# Mutating a nanobody against a halobacterial output domain

The binder covers a mixed surface on the target, a halobacterial output domain-containing protein from Halobacteria. Aspartate-rich helical turns and a short loop lie beside a strand that offers leucine and phenylalanine, so charged and hydrophobic groups sit close together.

Target sequence: MGERRTDDRPASARVLDAVAAAEGVRPCEIDARLYDVVDPDALNDLFRDAESRTTLTFPFCGYIVTVHGGGEIELSSVDG

Starting nanobody: QVQLQESGGGLVQAGGSLRLSCTYSGQITSYYVIGWFRQAPGKERETVATILLANGSAQYADAVKGRFTISRDNAKDTVYLEMNSLKPEDTAVYYCASRSILLPRDAFDNWGQGTQVTVSS

Structure prediction before any mutation:
């Protein structure tokens, strides 16, 4: 699932993998729901060559997801 | 609320050029996509070109590749469509529209009034 050492996966796949792992499901069980909250093609395009300080934050599956230009996906829980 | 206004349309002979402008105001951020669309009489509205404001990445319909260029000037809140090598088939009302990348895609929900482009043979 996240087997590549340098993580060449597009940002949308990295988001799905991170959230799926946190939820205990497979990415294919939630991938359609990502389309409800963000344009995955635009997300991937934005982060293809982004500087490491570039960030984008959006809610997804009960998390606040932050995508970093350096490739990191940060998750925090939506309170409440 | 996002507001969009097109300008630059007109009458031009085949082979000529025009530059359309789409000036936007309201709460548009760099995480918006601005698109140009066109509609000829009796035809469905079609996508011409789109641009992601954050990085300037553009997509084009096959019919306009190599002839049209979309660009942005974020300092002026303006997106341009440079149209070269115009053909009579390019005759249409051209619209600009916006969507946020943080909403379901294909949901262009703010539209300008349109500007007429007429290409005479």
């Amino acid at each position: 699932m996240g087997e590549r050492r340098t993580d060449d996966r597009p940002a949308s796949a990295r988001v799905l993998d991170a959230v799926a792992a946190a939820e205990g499901v497979r990415p294919c069980e939630i991938d359609a729901r990502l389309y409800d909250v963000v344009d995955p093609d635009a997300l991937n395009d934005l982060f293809r060559d982004a500087e490491s300080r570039t960030t984008l934050t959006f809610p997804f599956c009960g998390y606040i997801v932050t995508v970093h230009g350096g490739g990191e996906i940060e998750l925090s829980s939506v309170d409440g | 609320q996002v507001q969009l206004q097109e300008s630059g349309g007109g009458l031009v002979q085949a082979g000529g050029s025009l530059r359309l402008s789409c000036t936007y105001s309201g709460q548009i951020t760099s995480y918006y996509v601005i698109g140009w669309f066109r509609q000829a009489p009796g035809k469905e509205r079609e996508t011409v070109a789109t641009i992601l404001l954050a990085n300037g990445s553009a997509q084009y319909a096959d019919a306009v590749k190599g002839r049209f260029t979309i660009s942005r000037d974020n300092a002026k809140d303006t997106v341009y469509l440079e149209m070269n090598s115009l053909k009579p088939e390019d005759t249409a009302v051209y619209y600009c529209a916006s969507r946020s990348i943080l909403l379901p895609r294909d949901a262009f929900d703010n539209w300008g009034q349109g500007t007429q482009v007429t290409v005479s043979s």

The structures and binding effects described here are all computed, and none has been measured. Numbering is sequential along each chain, with no antibody scheme applied.

At the start, the nanobody's three binding loops all reach the target. CDR1 lays Y31 against the target's L46 and L56, CDR2 meets the target's D45 and L46, and CDR3 spans the target's aspartates and strand. Each trial mutates the template, meaning the best nanobody so far.

## Trial 1: V33→I and L102→F

V33 in CDR1 has no steady contact, while L102 in CDR3 rests on the target's L56 and F58. Scoring the pair suggests better binding, and the variant becomes the template.

F102 keeps both partners and adds the target's V38, which the binder's I101 now meets too. I33 grazes the target's D39 and A42. The aromatic ring may fill the hydrophobic patch more completely, though neither mutation is tested alone.

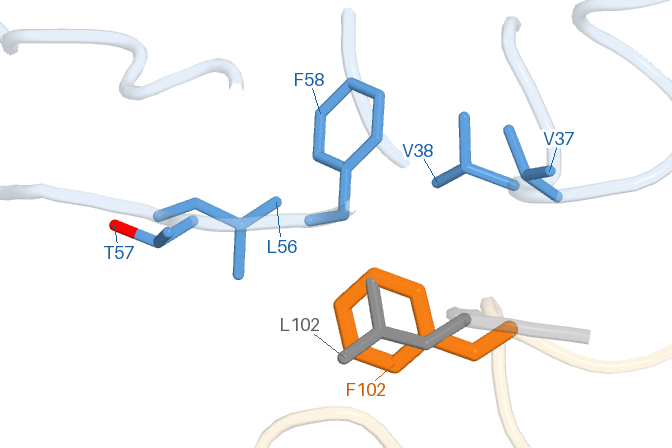
L102→F near the target's V38, L56 and F58, with the old side chain gray, the new one orange and target residues blue. Dashes in these pictures mark polar contacts in a single prediction; the text counts only contacts that most of the models share.

## Trial 2: R99→N and R105→H

In CDR3, R99 forms a salt bridge with the target's D39. R105 forms another with the target's D41 and leans on its Y35. For this variant, the interface is predicted to bind far worse, so the template stays.

No reliable bound arrangement emerges. Asparagine is neutral and histidine mostly so, making the loss of two charge pairs a likely cause.

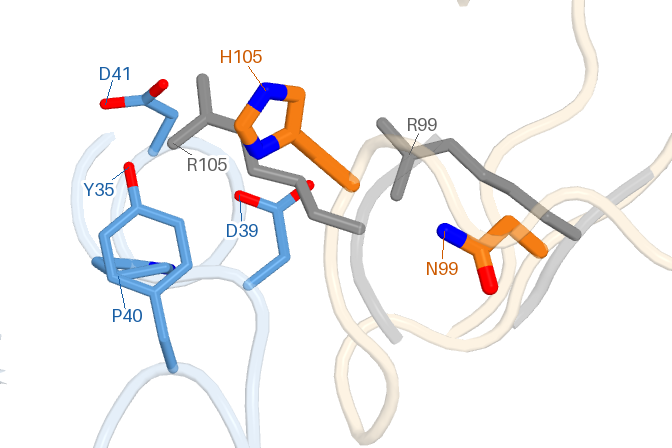
R99→N and R105→H with the target's Y35, D39, P40 and D41.

## Trial 3: L103→R

L103 sits in CDR3 without a lasting target contact. Arginine here favors binding in the model and is carried forward.

R103 finds no steady partner either, so contacts do not explain the gain. Long-range attraction to the acidic target is one possibility.

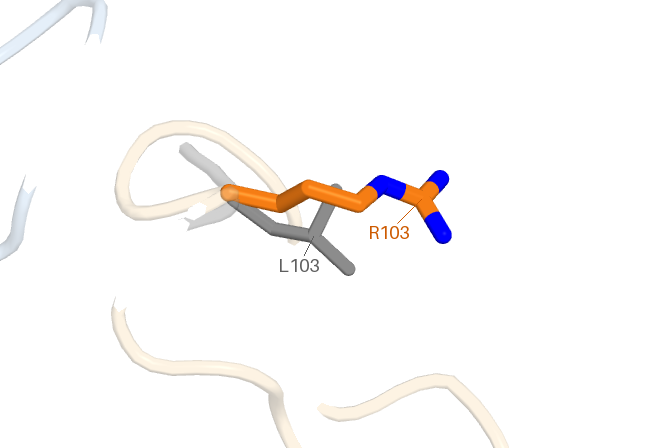
L103→R, with no target residue close enough to draw.

## Trial 4: Y31→T and A107→G

Y31 in CDR1 lies against the target's L56, while A107 in CDR3 stays clear of the target. Scoring these mutations suggests much better binding, and both enter the template.

T31 only brushes the target's L56, and G107 makes no steady contact. Less bulk at 31 or more backbone freedom at 107 might help the loops settle, but the contacts cannot say which.

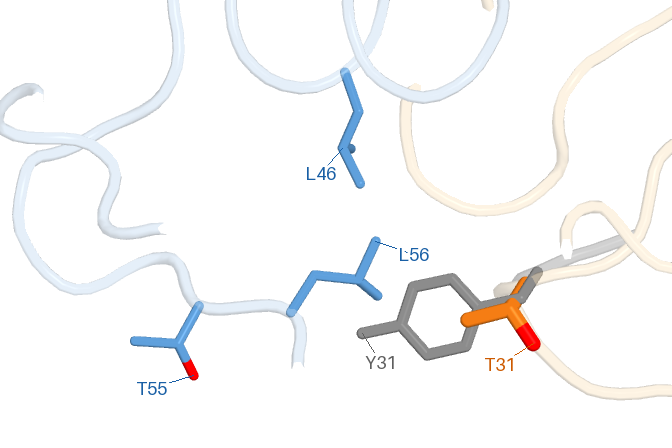
Y31→T beside the target's L46, T55 and L56.

## Trial 5: L52→V and R99→T

L52 in CDR2 skims the target's A42, D45 and L46, and R99 pairs with the target's D39. The variant's interface is expected to bind far worse, and it is set aside.

The model cannot place this nanobody with confidence. Threonine cannot replace the salt bridge, although the shorter valine may also contribute.

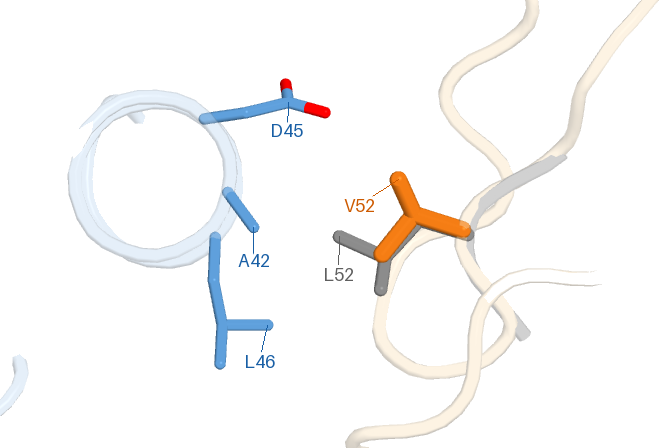
L52→V, laid onto the template's pose, near the target's A42, D45 and L46.

## Trial 6: T31→Y and P104→Y

T31 lightly touches the target's L56, and P104 in CDR3 nestles against the target's Y35, V38 and D39. Together, the two tyrosines strongly disfavor predicted binding, and neither is kept.

Y31 packs against the target's L46 and L56, while Y104 retains proline's partners and adds the target's P40. More contact need not mean a better design. Restoring bulk at 31 or losing proline's backbone constraint could be responsible.

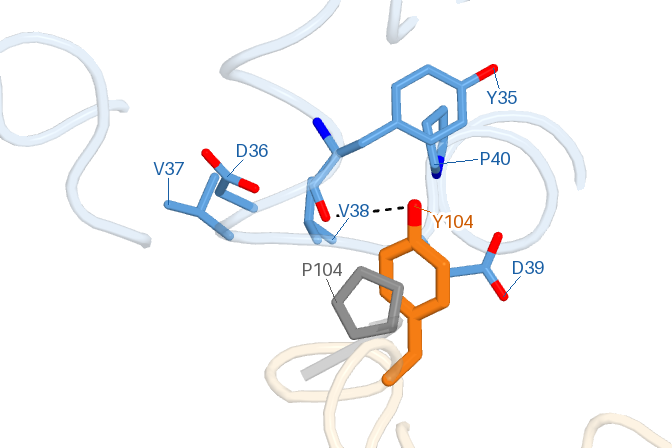
P104→Y against the target's stretch from Y35 to P40.

## Trial 7: P104→I

Here P104, resting on the target's Y35, V38 and D39, changes alone. Scoring isoleucine suggests much poorer binding, so proline remains.

I104 still meets the target's Y35 and D39 but misses its V38. Hydrophobicity seems insufficient: proline's compact ring probably both fits the site and holds CDR3 in shape.

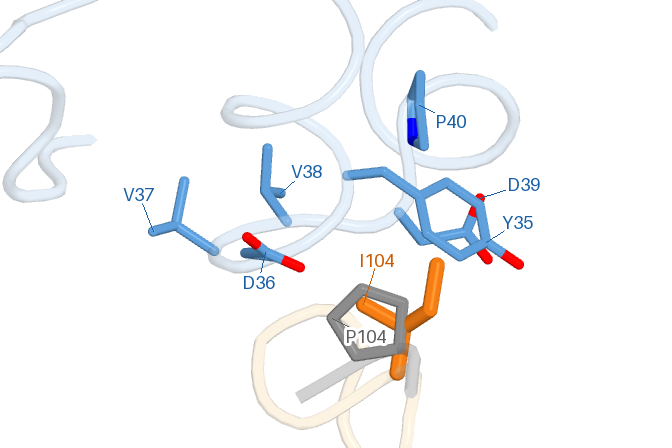
P104→I alongside the target's residues Y35 to P40.

## Trial 8: I101→M and P104→F

I101 in CDR3 packs against the target's A42 and shares a backbone-to-backbone hydrogen bond with its D39. P104 covers the target's Y35, V38 and D39. This variant is predicted to bind far worse and is dropped.

M101 preserves its contacts and extends to the target's L43 and L56. F104 meets the target's D39 and P40 but leaves Y35 and V38. Given the preceding trial, losing proline may be explanation enough.

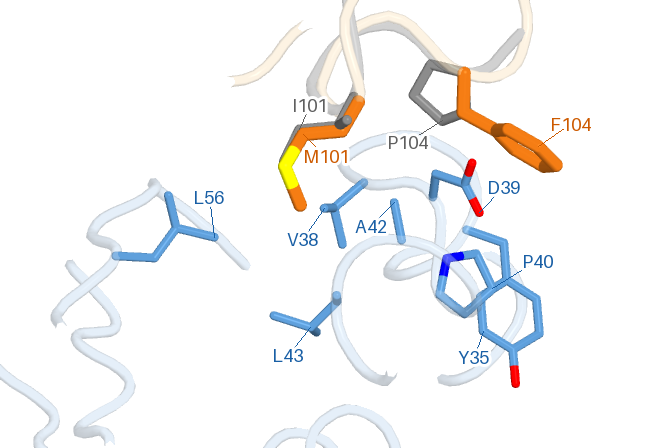
I101→M and P104→F among the target's Y35, V38, D39, P40, A42, L43 and L56.

## Trial 9: R99→L and F102→I

R99 pairs with the target's D39, and F102 covers the target's V38, L56 and F58. These substitutions strongly disfavor binding in the model, leaving the template unchanged.

No dependable complex is found. A charge pair and a broad aromatic surface vanish together, and either loss could matter.

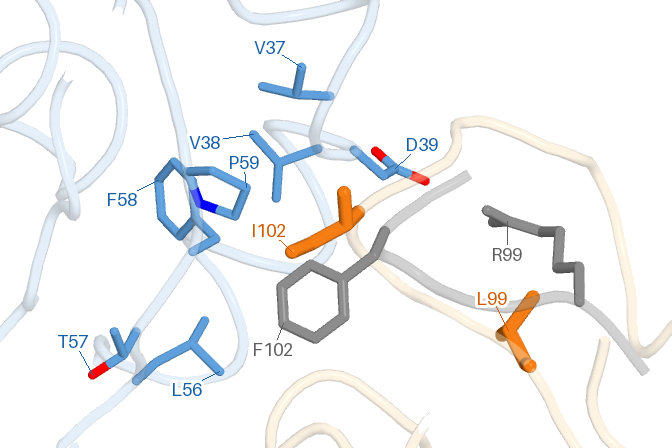
R99→L and F102→I near the target's V38, D39, L56 and F58.

## Trial 10: T31→S and R99→D

T31 makes glancing contact with the target's L56, while R99 bridges to the target's D39. Scoring the pair suggests much poorer binding, and it is discarded.

The binding position becomes uncertain. Serine removes just a methyl group, whereas aspartate would face another negative charge, making repulsion the likelier cause.

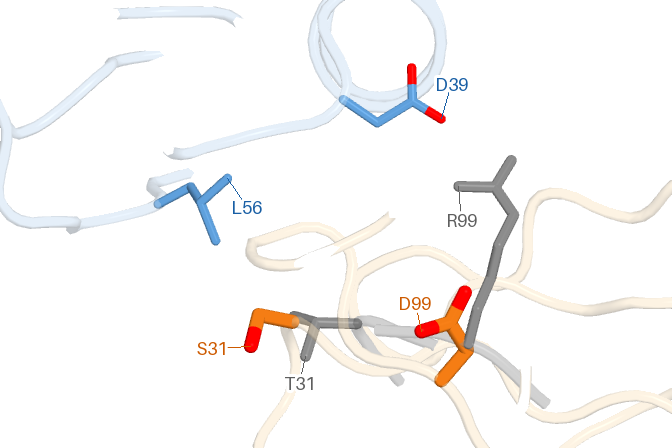
T31→S and R99→D with the target's L56 and D39.

## Trial 11: S57→L and I101→T

S57 in CDR2 hydrogen-bonds to the target's D45. I101 touches the target's A42 and bonds to the backbone of its D39. The resulting interface is computed to bind far worse, so the template holds.

No convincing placement appears. Leucine lacks serine's hydroxyl, and threonine offers less hydrophobic surface than isoleucine, so both could contribute.

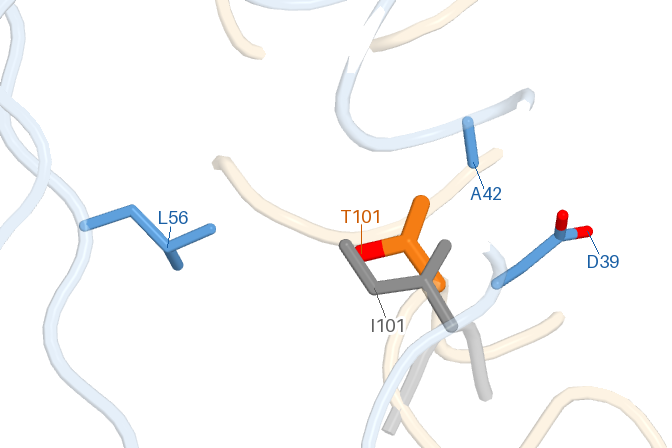
I101→T near the target's D39, A42 and L56.

## Trial 12: F102→V

F102 spans the target's V38, L56 and F58. Valine here strongly disfavors predicted binding and is not adopted.

V102 reaches only the target's L56, and a new contact between the binder's P104 and the target's V37 does not compensate. Valine appears too small to bridge loop and strand.

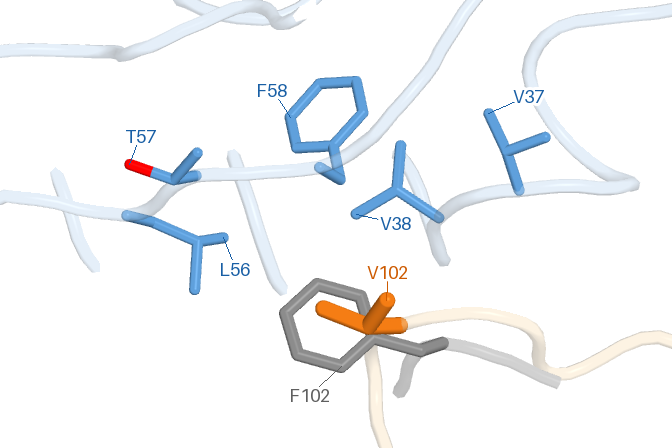
F102→V beside the target's V37, V38, L56, T57 and F58.

## Trial 13: R99→W and R105→I

R99 pairs with the target's D39. In the current template, R105 leans on the target's Y35 and forms its salt bridge with D36. Scoring this variant suggests much poorer binding, and both arginines stay.

The model settles on no trustworthy arrangement. Hydrophobic side chains presumably cannot satisfy the carboxylates these arginines engage.

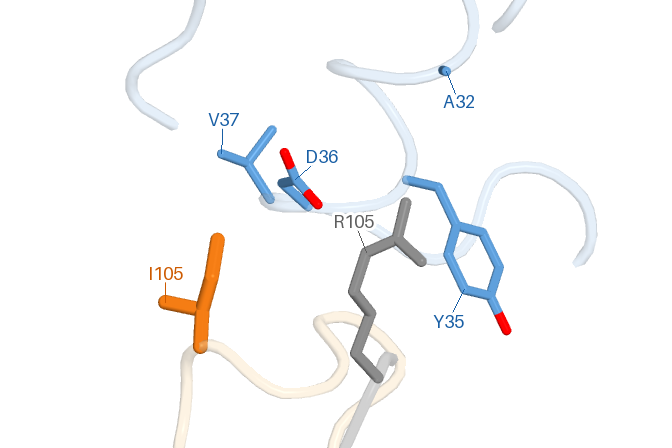
R105→I, laid onto the template's pose, near the target's A32, Y35, D36 and V37.

## Trial 14: F102→N

The ring of F102 lies across the target's V38, L56 and F58. With asparagine, the interface is expected to bind far worse, so phenylalanine is retained.

N102 keeps the target's L56 and hydrogen-bonds to the backbone of its T57. The binder's T31 and I101 now pack against that leucine too, but P104 loses its usual partners. A polar bond seems a poor exchange for hydrophobic coverage that may also steady the loop.

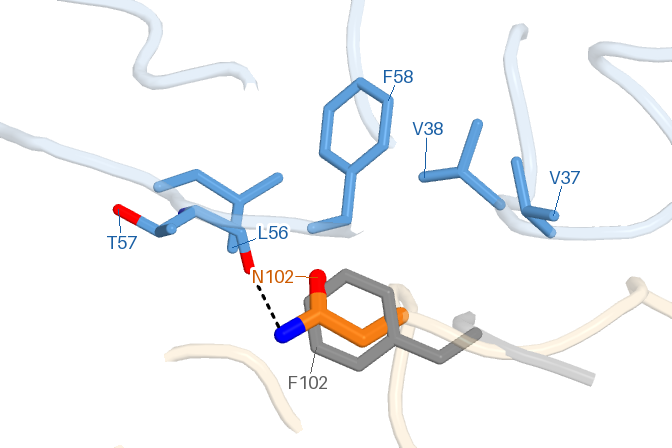
F102→N with the target's V37, V38, L56, T57 and F58.

## Trial 15: S57→Q and I101→D

S57 bonds to the target's D45, while I101 meets the target's A42 and the backbone of its D39. The two mutations strongly disfavor computed binding and are left behind.

The complex cannot be modelled confidently. D101 would put negative charge near the target's D39, and glutamine may be too long to reproduce serine's bond.

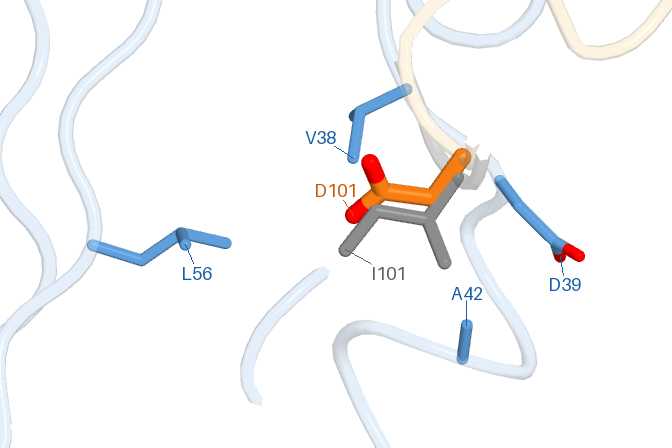
I101→D, laid onto the template's pose, near the target's V38, D39, A42 and L56.

## Trial 16: I101→R and F102→Y

I101 contacts the target's D39 and A42, and neighboring F102 covers the target's V38, L56 and F58. Scoring the pair suggests much poorer binding, and the template stands.

No clear binding mode results. Both mutations bring polar groups to hydrophobic contacts, and arginine may also crowd its site. Their effects cannot be separated.

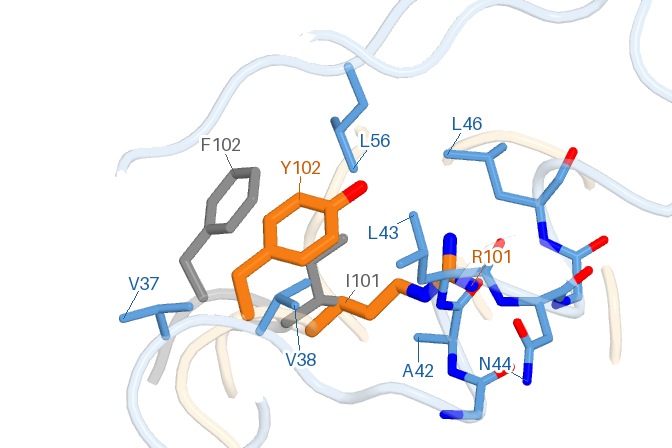
I101→R and F102→Y, laid onto the template's pose, with target residues including V38, D41, A42, D45 and L56.

## Trial 17: L52→K

L52 lightly contacts the target's A42, D45 and L46. The lysine variant is predicted to bind far worse and is not carried forward.

K52 packs against the target's A42 and D45 and forms a salt bridge with the latter, but loses L46. Partly burying a charge may cost more than the bridge returns.

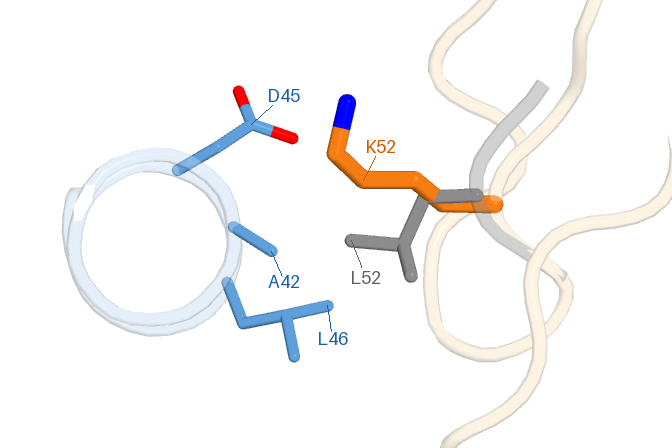
L52→K beside the target's A42, D45 and L46.

## Trial 18: N55→F

N55 in CDR2 grazes the target's D45 and L46. Phenylalanine here strongly disfavors modelled binding, so asparagine stays.

F55 packs against the target's L46, but the binder's S57 loses its hydrogen bond to the target's D45. The ring may gain its contact by displacing CDR2.

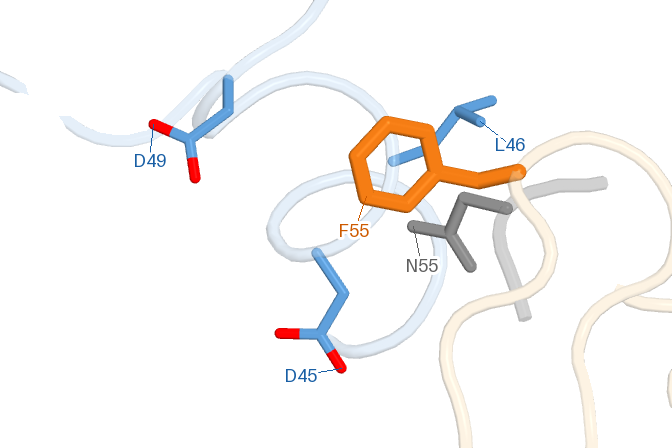
N55→F near the target's D45, L46 and D49.

## The resulting nanobody

The best design is the template from trial 4, carrying Y31→T, V33→I, L102→F, L103→R and A107→G. It is predicted to bind far better than the start, with a confidently modelled interface.

Final sequence: QVQLQESGGGLVQAGGSLRLSCTYSGQITSTYIIGWFRQAPGKERETVATILLANGSAQYADAVKGRFTISRDNAKDTVYLEMNSLKPEDTAVYYCASRSIFRPRDGFDNWGQGTQVTVSS

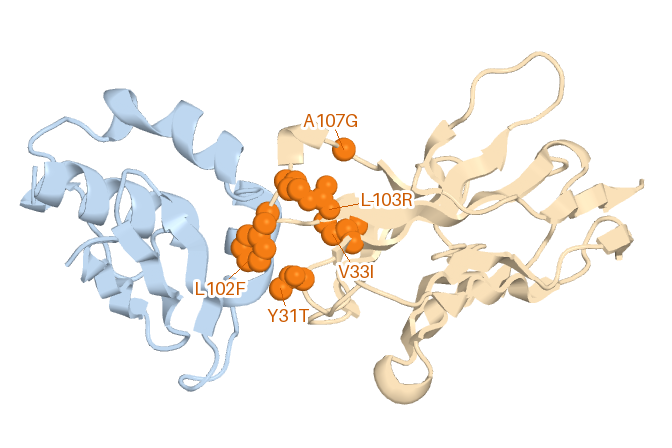
The whole final complex, with the target pale blue, the binder pale orange and side chains that differ from the start as orange spheres.

## What this target wants from a binder

The predictions favor an interface carried mainly by CDR3. The binder's F102 supplies a large hydrophobic ring across the target's V38, L56 and F58, and P104 fits compactly against the target's Y35, V38 and D39. The binder's I101 adds hydrophobic contact with the target's A42 and a backbone bond to its D39.

Around this core, the predictions favor arginines at binder positions 99 and 105, facing the target's D39 and D36, and a small hydrogen-bonding residue at 57 for the target's D45. These three, like I101, change only in paired mutations, so their individual importance is less certain. Arginine at 103 is favored alone, and T31 and G107 as a pair, despite little or no contact.

The modelling argues against small or polar residues at binder position 102, replacing proline at 104, removing the interface arginines, or placing acids near the target's D39. In CDR2 it disfavors lysine at 52 and phenylalanine at 55, even though each makes a new interaction.